Replacements in a minibinder against a thioredoxin-like protein

The target was a thioredoxin-like fold domain-containing protein from Erysipelotrichaceae.

Target sequence: MKKLLTIITCMLLVVSACSSNKDYERDTTQGKITEITFEQLSDHSFAKGDAMVVLSQTTCSHCKIYKEDTIVPYLLEHNLTVYELNFTNEPDPAASWEKVSKMLEEGLEGTPTTLIVNGGKVKEVIVGEQSLEDFDDIVVEYQLDKKK

Starting binder sequence: QLTARELKKMKRKAYSTYRKMRKALRKALKNSDSPEIKERIKLELIRLKAYYEMLKAMLEALIAAAKEREQ

Folding the sequences together gives this model.
Amino acid sequence: MKKLLTIITCMLLVVSACSSNKDYERDTTQGKITEITFEQLSDHSFAKGDAMVVLSQTTCSHCKIYKEDTIVPYLLEHNLTVYELNFTNEPDPAASWEKVSKMLEEGLEGTPTTLIVNGGKVKEVIVGEQSLEDFDDIVVEYQLDKKK
Amino acid sequence: QLTARELKKMKRKAYSTYRKMRKALRKALKNSDSPEIKERIKLELIRLKAYYEMLKAMLEALIAAAKEREQ
């Protein structure tokens, strides 16, 4: 226990300040939400580079709130594509849920969940709704609204 | 001194690491046939949660202090 939590603490404290002083130019034109399938996620065909994928379900009230109160308003002034995988729209929602869960070291516990992916690599799993401020922190971290 | 943004990233990473450890312990619990081992794993889950909550509270305090500095 103590050794395990010491390792967690040390890993967090050694978070490198890489890119903290690196300038990037932000594109303040309107972005968009684009729906993808699990097949597109799994074959890495939907995007190049770091990409944000929001996992959702049609009847998920917190997913609706996240989209309406955070994602859509944010995209009015930030040019990035937020990809959405809505499990309800999958041919076999339960199977797609399980396949996504197996991609994640920590598993998939619910929706909304935001993934940062690059090709076949899941770089981060962010559970739950994010405020506009916290959403922007994520966009800045991965420079998702960078001018071309 | 870490920025609020850097501390928030640490908070997200702390939760992710906690969830990974919790998943591993839950898997061990499910796969155990020994009541004695099950009870030890349940205790480890309680201790892990307590340690995570303490780390989360510390990070939240540091985030609040960083936001004050950055205003």

All structures and outcomes here were computed from models of the binding interface, and none was measured.

The first round made the replacements K20D and L48Q in the binder. Lys20, on the first helix, lay against the target's Glu105 and Glu106 and formed a salt bridge with Glu105, while Leu48, on the second helix, had no consistent contact. The pair was predicted to destabilize the complex severely, and no reliable binding pose emerged. Aspartate would put a negative charge beside the glutamates, a plausible cause, although Gln48 may also have disturbed the binder's own packing.

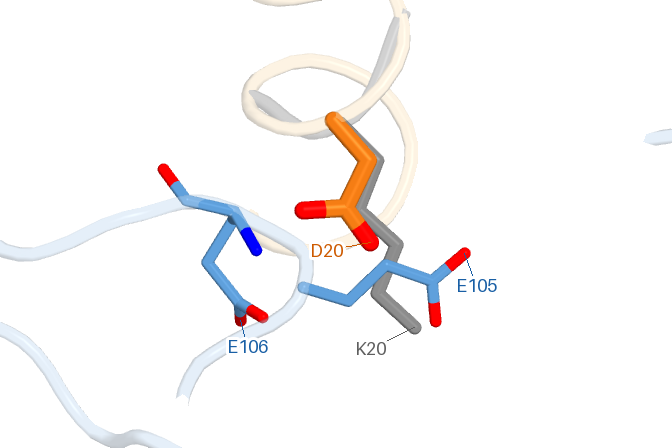
K20D laid onto the earlier pose near Glu105 and Glu106, with the old side chain gray, the new one orange and target residues blue. Each close-up shows one of several predicted models, with close polar atoms joined by dashes; the discussion ignores those that don't recur across predictions.

Next came K23R and K67R. Lys23 touched the target's Glu106 and Gly107 and hydrogen-bonded to the backbone of Glu105, and Lys67 formed a salt bridge with its Glu133. This variant came out ahead in the prediction and became the baseline. Both arginines kept the same partners, so the contacts did not explain the gain, and neither could be credited alone.

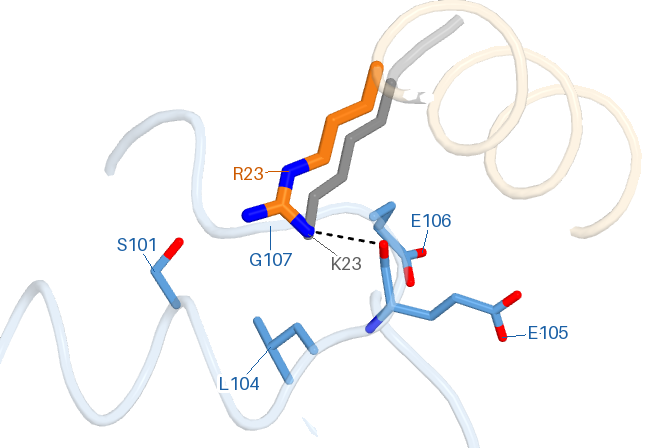
K23R beside the target's Glu105, Glu106 and Gly107.

Round three combined R12K and K13W. Arg12 formed salt bridges with the target's Glu124 and Glu141 and rested on Ile126, whereas Lys13 only grazed its Met11. The design ranked far worse. The binder sat in a different pose, with Lys12 brushing the target's Glu129 and Trp13 against its Ile8. Lysine may have been unable to span the acids as arginine's broad guanidinium group did, or the bulky tryptophan may have forced the move.

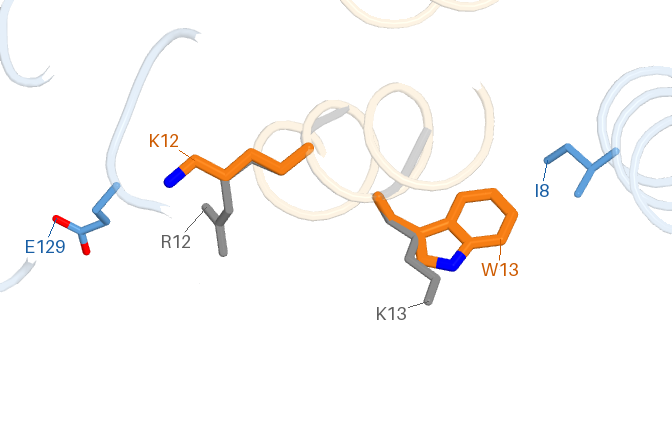
R12K and K13W near the target's Ile8 and Glu129, with the old binder laid onto the new pose.

In round four the replacements were T17E and R47E. Thr17 had no regular partner, and Arg47 leaned on the target's Met1. They were predicted to be harmless but brought no gain, so the baseline stayed. Glu17 found no partner either, while Glu47 formed a salt bridge with the target's Lys3. The charge reversal was probably tolerated because it faced a basic stretch of the target.

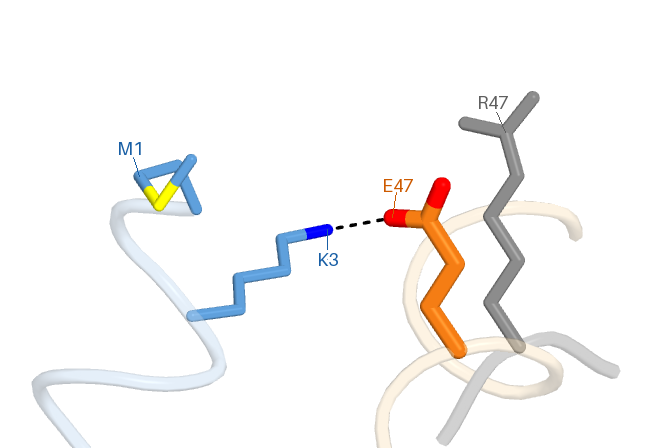
R47E beside the target's Met1 and Lys3.

Y51W and R67D followed. Tyr51 lay against the target's Met1 and Leu4, and Arg67 paired with its Glu133. The variant fell far behind in the prediction, with no dependable pose. Aspartate at 67 would turn attraction to Glu133 into repulsion, though crowding by the larger ring at 51 could have contributed.

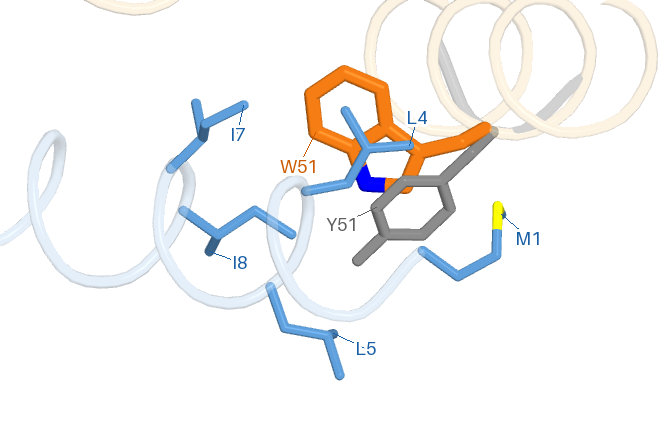
Y51W laid onto the earlier pose near the target's Met1, Leu4 and Ile8.

Round six brought R19I, R47W and R67H. Arg19 formed a salt bridge with the target's Glu106 and lay on Val127, Arg47 touched Met1, and Arg67 paired with Glu133. Together they were predicted to be very harmful. Ile19 kept only Val127, and Trp47 and His67 made no lasting contact. The pose shifted, and although the binder's Lys11 reached the target's Asp134, its Arg5 lost Asp136, Asp137 and Val140. Removing so much positive charge probably loosened the hold on this acidic surface.

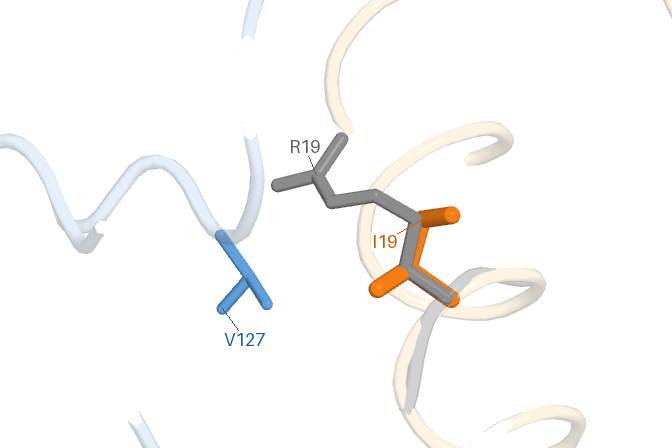
R19I beside the target's Val127, with the old binder laid onto the new pose.

The seventh round paired K13I with R19S. Lys13 barely reached the target's Met11, while Arg19 engaged Glu106 and Val127. The result ranked far worse, and the binder could not be placed with confidence. Serine has neither the charge for Glu106 nor the length to cover Val127, which made it the likelier cause, although Ile13 was not tested alone.

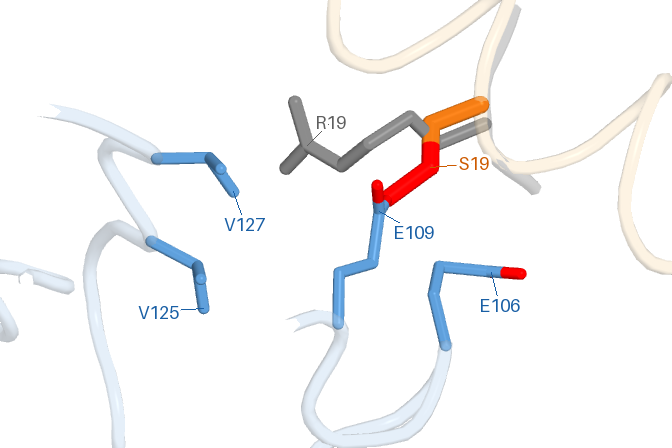
R19S near the target's Glu106, Glu109, Val125 and Val127.

Round eight tried E6A and A14V. Glu6 rested against the target's Ser19, and Ala14 had no persistent contact. The ranking hardly moved, and neither replacement was kept. Neither new side chain held on to the target, suggesting that the contact with Ser19 was dispensable.

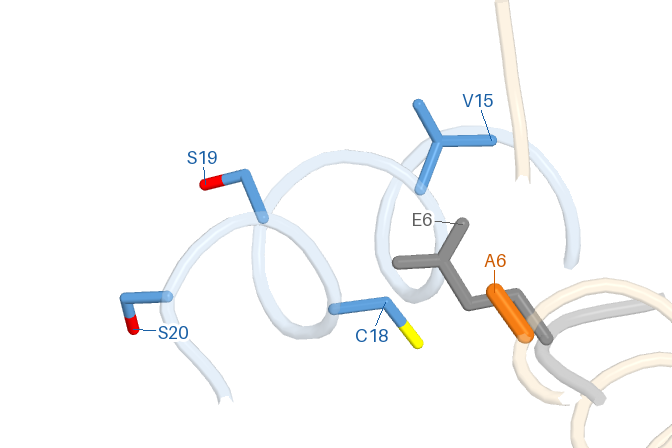
E6A near the target's Val15, Cys18 and Ser19.

L2Y and R23H were then tried together. Leu2, in the binder's opening loop, had no steady partner, while Arg23 touched the target's Glu106 and Gly107 and hydrogen-bonded to the Glu105 backbone. The pair was predicted to stabilize the complex and joined the baseline. Tyr2 stayed free of the target, and His23 kept the packing but lost the hydrogen bond. The binder's Arg19 gained a hydrogen bond to the backbone of the target's Val125. Better seating of Arg19 may explain the gain, though which replacement produced it was unclear.

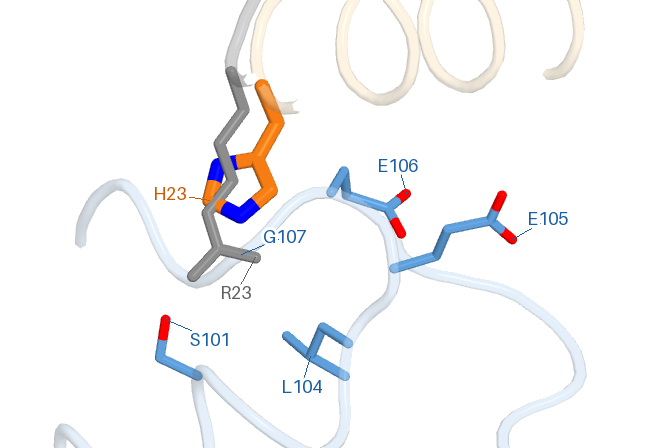
R23H beside the target's Glu105, Glu106 and Gly107.

Round ten made D33S and Y51E. Asp33 sat in a loop with no regular target contact, and Tyr51 now lay on the target's Leu4 and Ile8. The variant finished level in the prediction, leaving the baseline unchanged. Ser33 found no partner, Glu51 only skimmed the target's Lys3 and Leu4, and the binder's Arg12 picked up a salt bridge with Glu141. The aromatic ring at 51 appeared to be expendable.

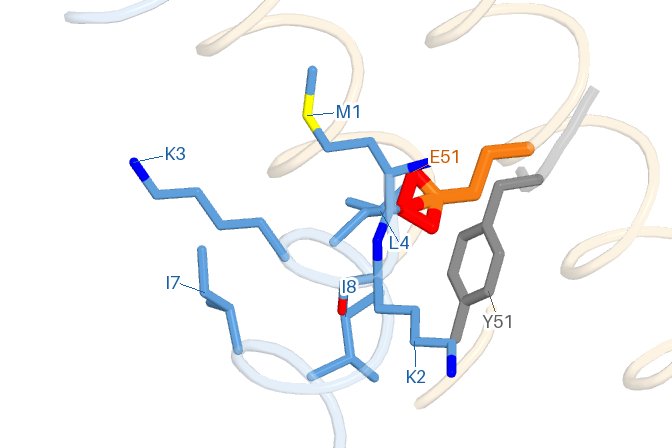
Y51E near the target's Lys3, Leu4 and Ile8.

In round eleven, K20Y came with M21W and Y51L. Lys20 paired with the target's Glu105, Met21 touched its Ile7, and Tyr51 covered Leu4 and Ile8. These were predicted to destabilize the complex greatly. The binder adopted another pose, with Tyr20 on the target's His62 and neither Trp21 nor Leu51 in steady contact. Since the ring at 51 had been removed before without harm, the lost charge at 20 or the bulk at 21 seemed more likely to be responsible.

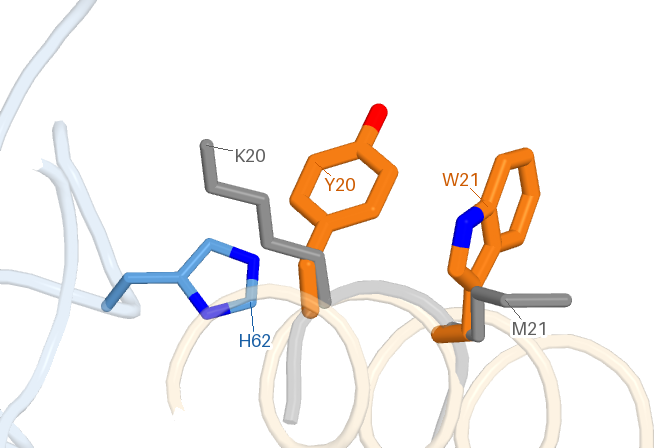
K20Y and M21W with the target's His62, the old binder laid onto the new pose.

Round twelve combined K9R, Y15D and Y51E. Lys9 formed a salt bridge with the target's Glu141, Tyr15 grazed Val127, and Tyr51 lay on Leu4 and Ile8. The design ranked better, and all three replacements entered the baseline. Arg9 kept Glu141 and also reached the target's Val15, the binder's Asp15 had no stable contact, and Glu51 touched the target's Met1 and hydrogen-bonded to its backbone. The binder's Arg12 again paired with Glu141. Y51E had brought no gain alongside D33S, so the longer reach of Arg9 was an attractive explanation, but Asp15 or the combination could equally have mattered.

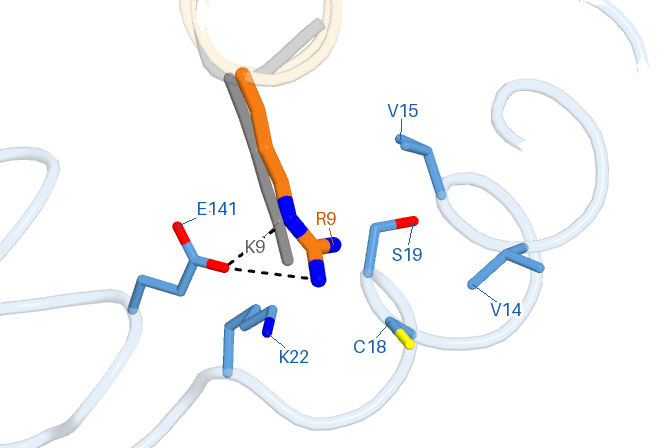
K9R beside the target's Val15 and Glu141.

T17S and E51G came next. Thr17 by now rested on the target's Leu4 and Ile8, and Glu51 held Met1. The pair was predicted to be harmless, with no advantage, and was not carried forward. Ser17 lost its contacts and Gly51 just brushed Leu4. As the pose shifted, the binder's Tyr2 met the target's Leu12 and its Lys13 paired with Glu124. Contacts with the target's N-terminal segment thus seemed interchangeable with others.

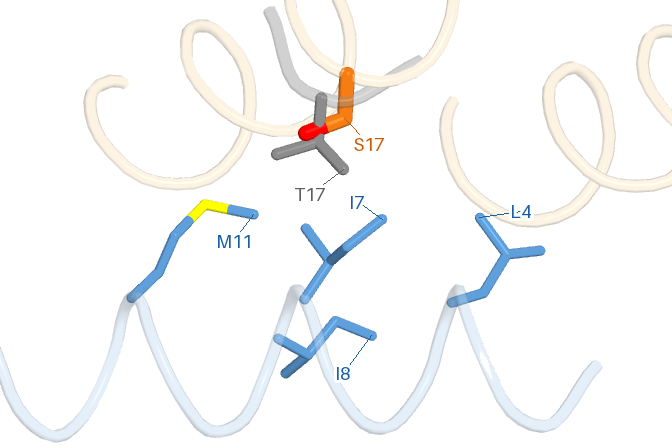
T17S near the target's Leu4, Ile7, Ile8 and Met11.

Round fourteen introduced K8E, R9M and R19Q. Lys8 formed salt bridges with the target's Glu133, Asp134 and Asp137, Arg9 engaged Val15 and Glu141, and Arg19 held Glu106, Val127 and the Val125 backbone. The prediction put this variant far behind and yielded no credible pose. Each replacement removed a positive charge facing an acid, and Glu8 added a negative one at an acidic cluster, so the loss was probably electrostatic, though it could not be assigned to one position.

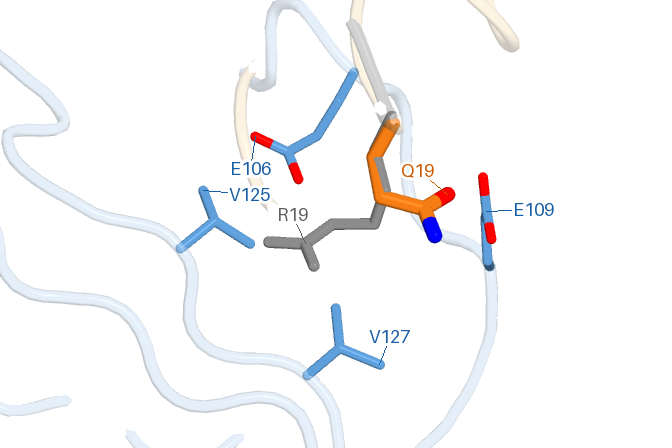
R19Q laid onto the earlier pose near the target's Glu106, Val125 and Val127.

The fifteenth round made R5T, M10E and R67N. Arg5 paired with the target's Asp136 and Asp137 and lay on Val140, Met10 touched Leu12, and Arg67 paired with Glu133. The set was predicted to be highly harmful, and no pose could be trusted. Threonine and asparagine cannot form those salt bridges, and glutamate is a poor neighbor for leucine, so any of them could have contributed.

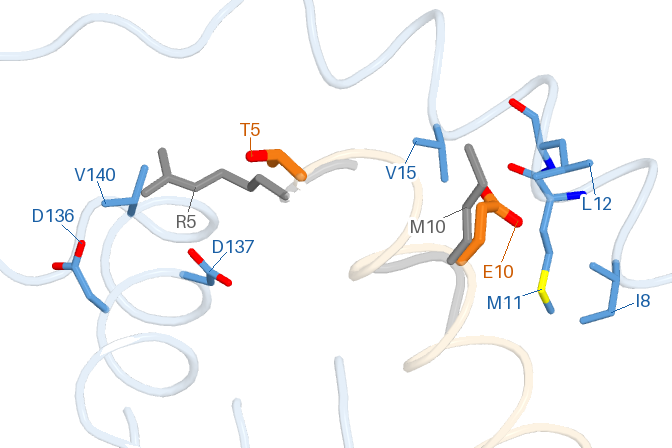
R5T and M10E laid onto the earlier pose near the target's Leu12, Asp136, Asp137 and Val140.

Round sixteen tested Y2L, K20V and R67V. Tyr2 had no consistent contact, while Lys20 and Arg67 paired with the target's Glu105 and Glu133, respectively. This design ranked worse. Leu2 and Val67 found no partners, and in a shifted pose Val20 lay on the target's Glu109 and Val127. The binder's Arg9 reached Lys123 and Glu124, but its Arg5 lost Asp136, Asp137 and Val140. Without the charges at 20 and 67, the binder apparently slid out of register.

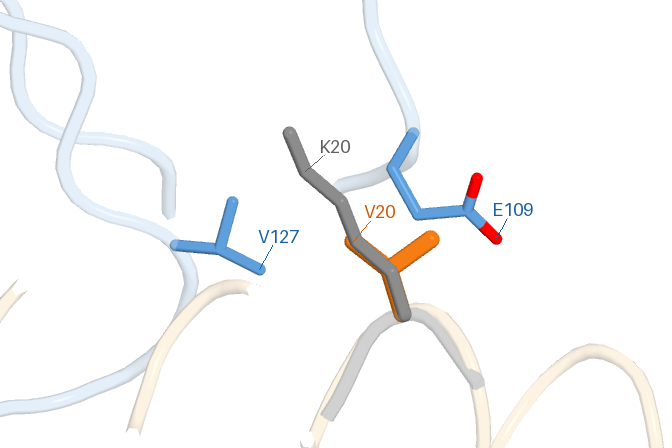
K20V beside the target's Glu109 and Val127, with the old binder laid onto the new pose.

K20H and R47N made up round seventeen. Lys20 lay against the target's Glu105 and Glu106, bridging to the former, and Arg47 scarcely touched Met1. The pair came out behind in the prediction. His20 still touched Glu105 but formed no salt bridge, Asn47 had no regular contact, and the binder's Arg12 gained packing on the target's Ile138. Because position 47 had earlier tolerated glutamate, the shorter, mostly neutral histidine was the likelier cause.

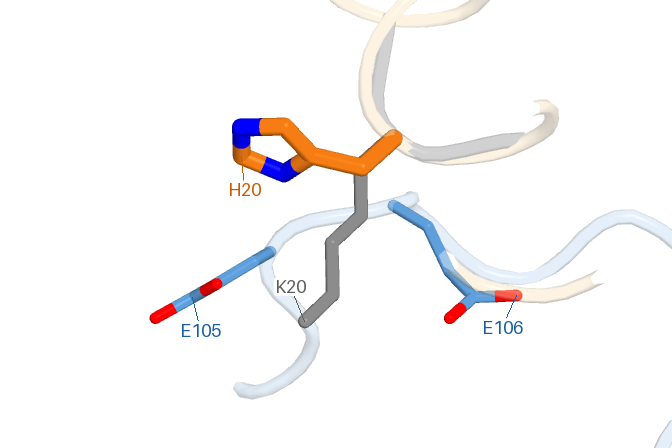
K20H beside the target's Glu105 and Glu106.

Round eighteen applied R67K and E68A. Arg67 paired with the target's Glu133, and Glu68 had no steady partner. The variant ranked about the same, and the baseline stood. Lys67 preserved the salt bridge, Ala68 stayed unengaged, and the binder's Arg12 again touched the target's Ile138. Either basic residue appeared to serve at 67.

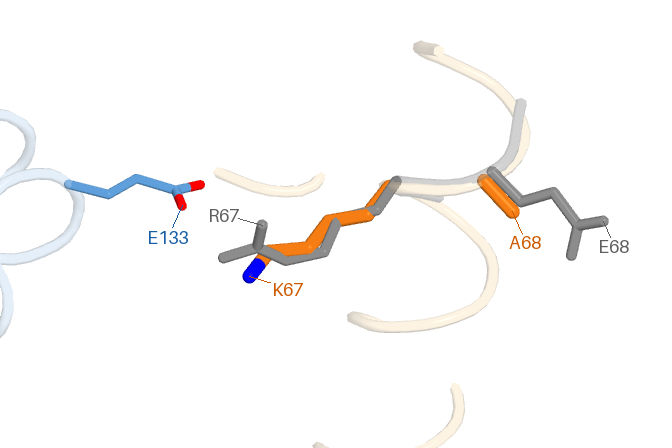
R67K and E68A near the target's Glu133.

The best design overall was the baseline from round twelve, which differed from the start by L2Y, K9R, Y15D, K23H, Y51E and K67R. It ranked far better than the starting binder, and its interface was predicted with confidence.

Final binder sequence: QYTARELKRMKRKADSTYRKMRHALRKALKNSDSPEIKERIKLELIRLKAEYEMLKAMLEALIAAAREREQ

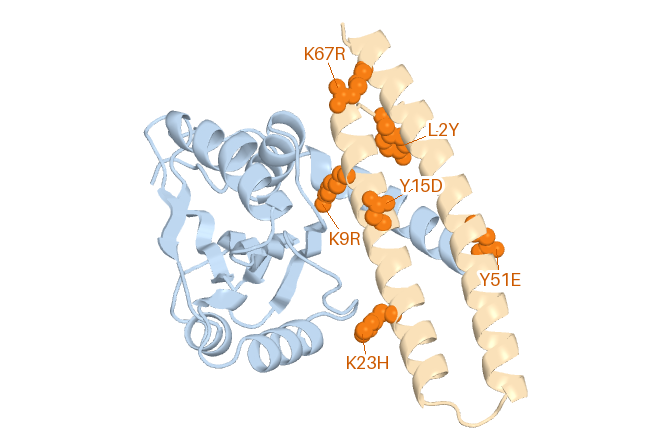
The final complex, with the target pale blue, the binder pale orange and side chains that differ from the start as orange spheres.

For this target, the predictions favor long, positively charged side chains along the binder's first helix. Arg5 and Lys8 meet the target's acidic cluster of Glu133, Asp134, Asp136 and Asp137, while Arg9 and Arg12 share Glu141, and Arg12 also reaches Glu124. Farther along, Arg19 and Lys20 hold Glu106 and Glu105, with Arg19 also covering Val127. Arg22 and Arg26 pair with Glu109, though neither was varied. On the second helix, position 67 suits arginine or lysine opposite Glu133.

The binder's Met10, Ala14 and Thr17 supply nonpolar packing against the target's Leu4, Ile8 and Leu12, but positions 14 and 17 accepted other residues, as did 6, 23, 47 and 51. The predictions argue against neutral or acidic residues at 19, 20 and 67, and for caution about changing 5, 8 and 12 or adding bulk at 13 and 21. Because replacements always came in groups, the evidence is stronger for this overall pattern of charge than for any single position.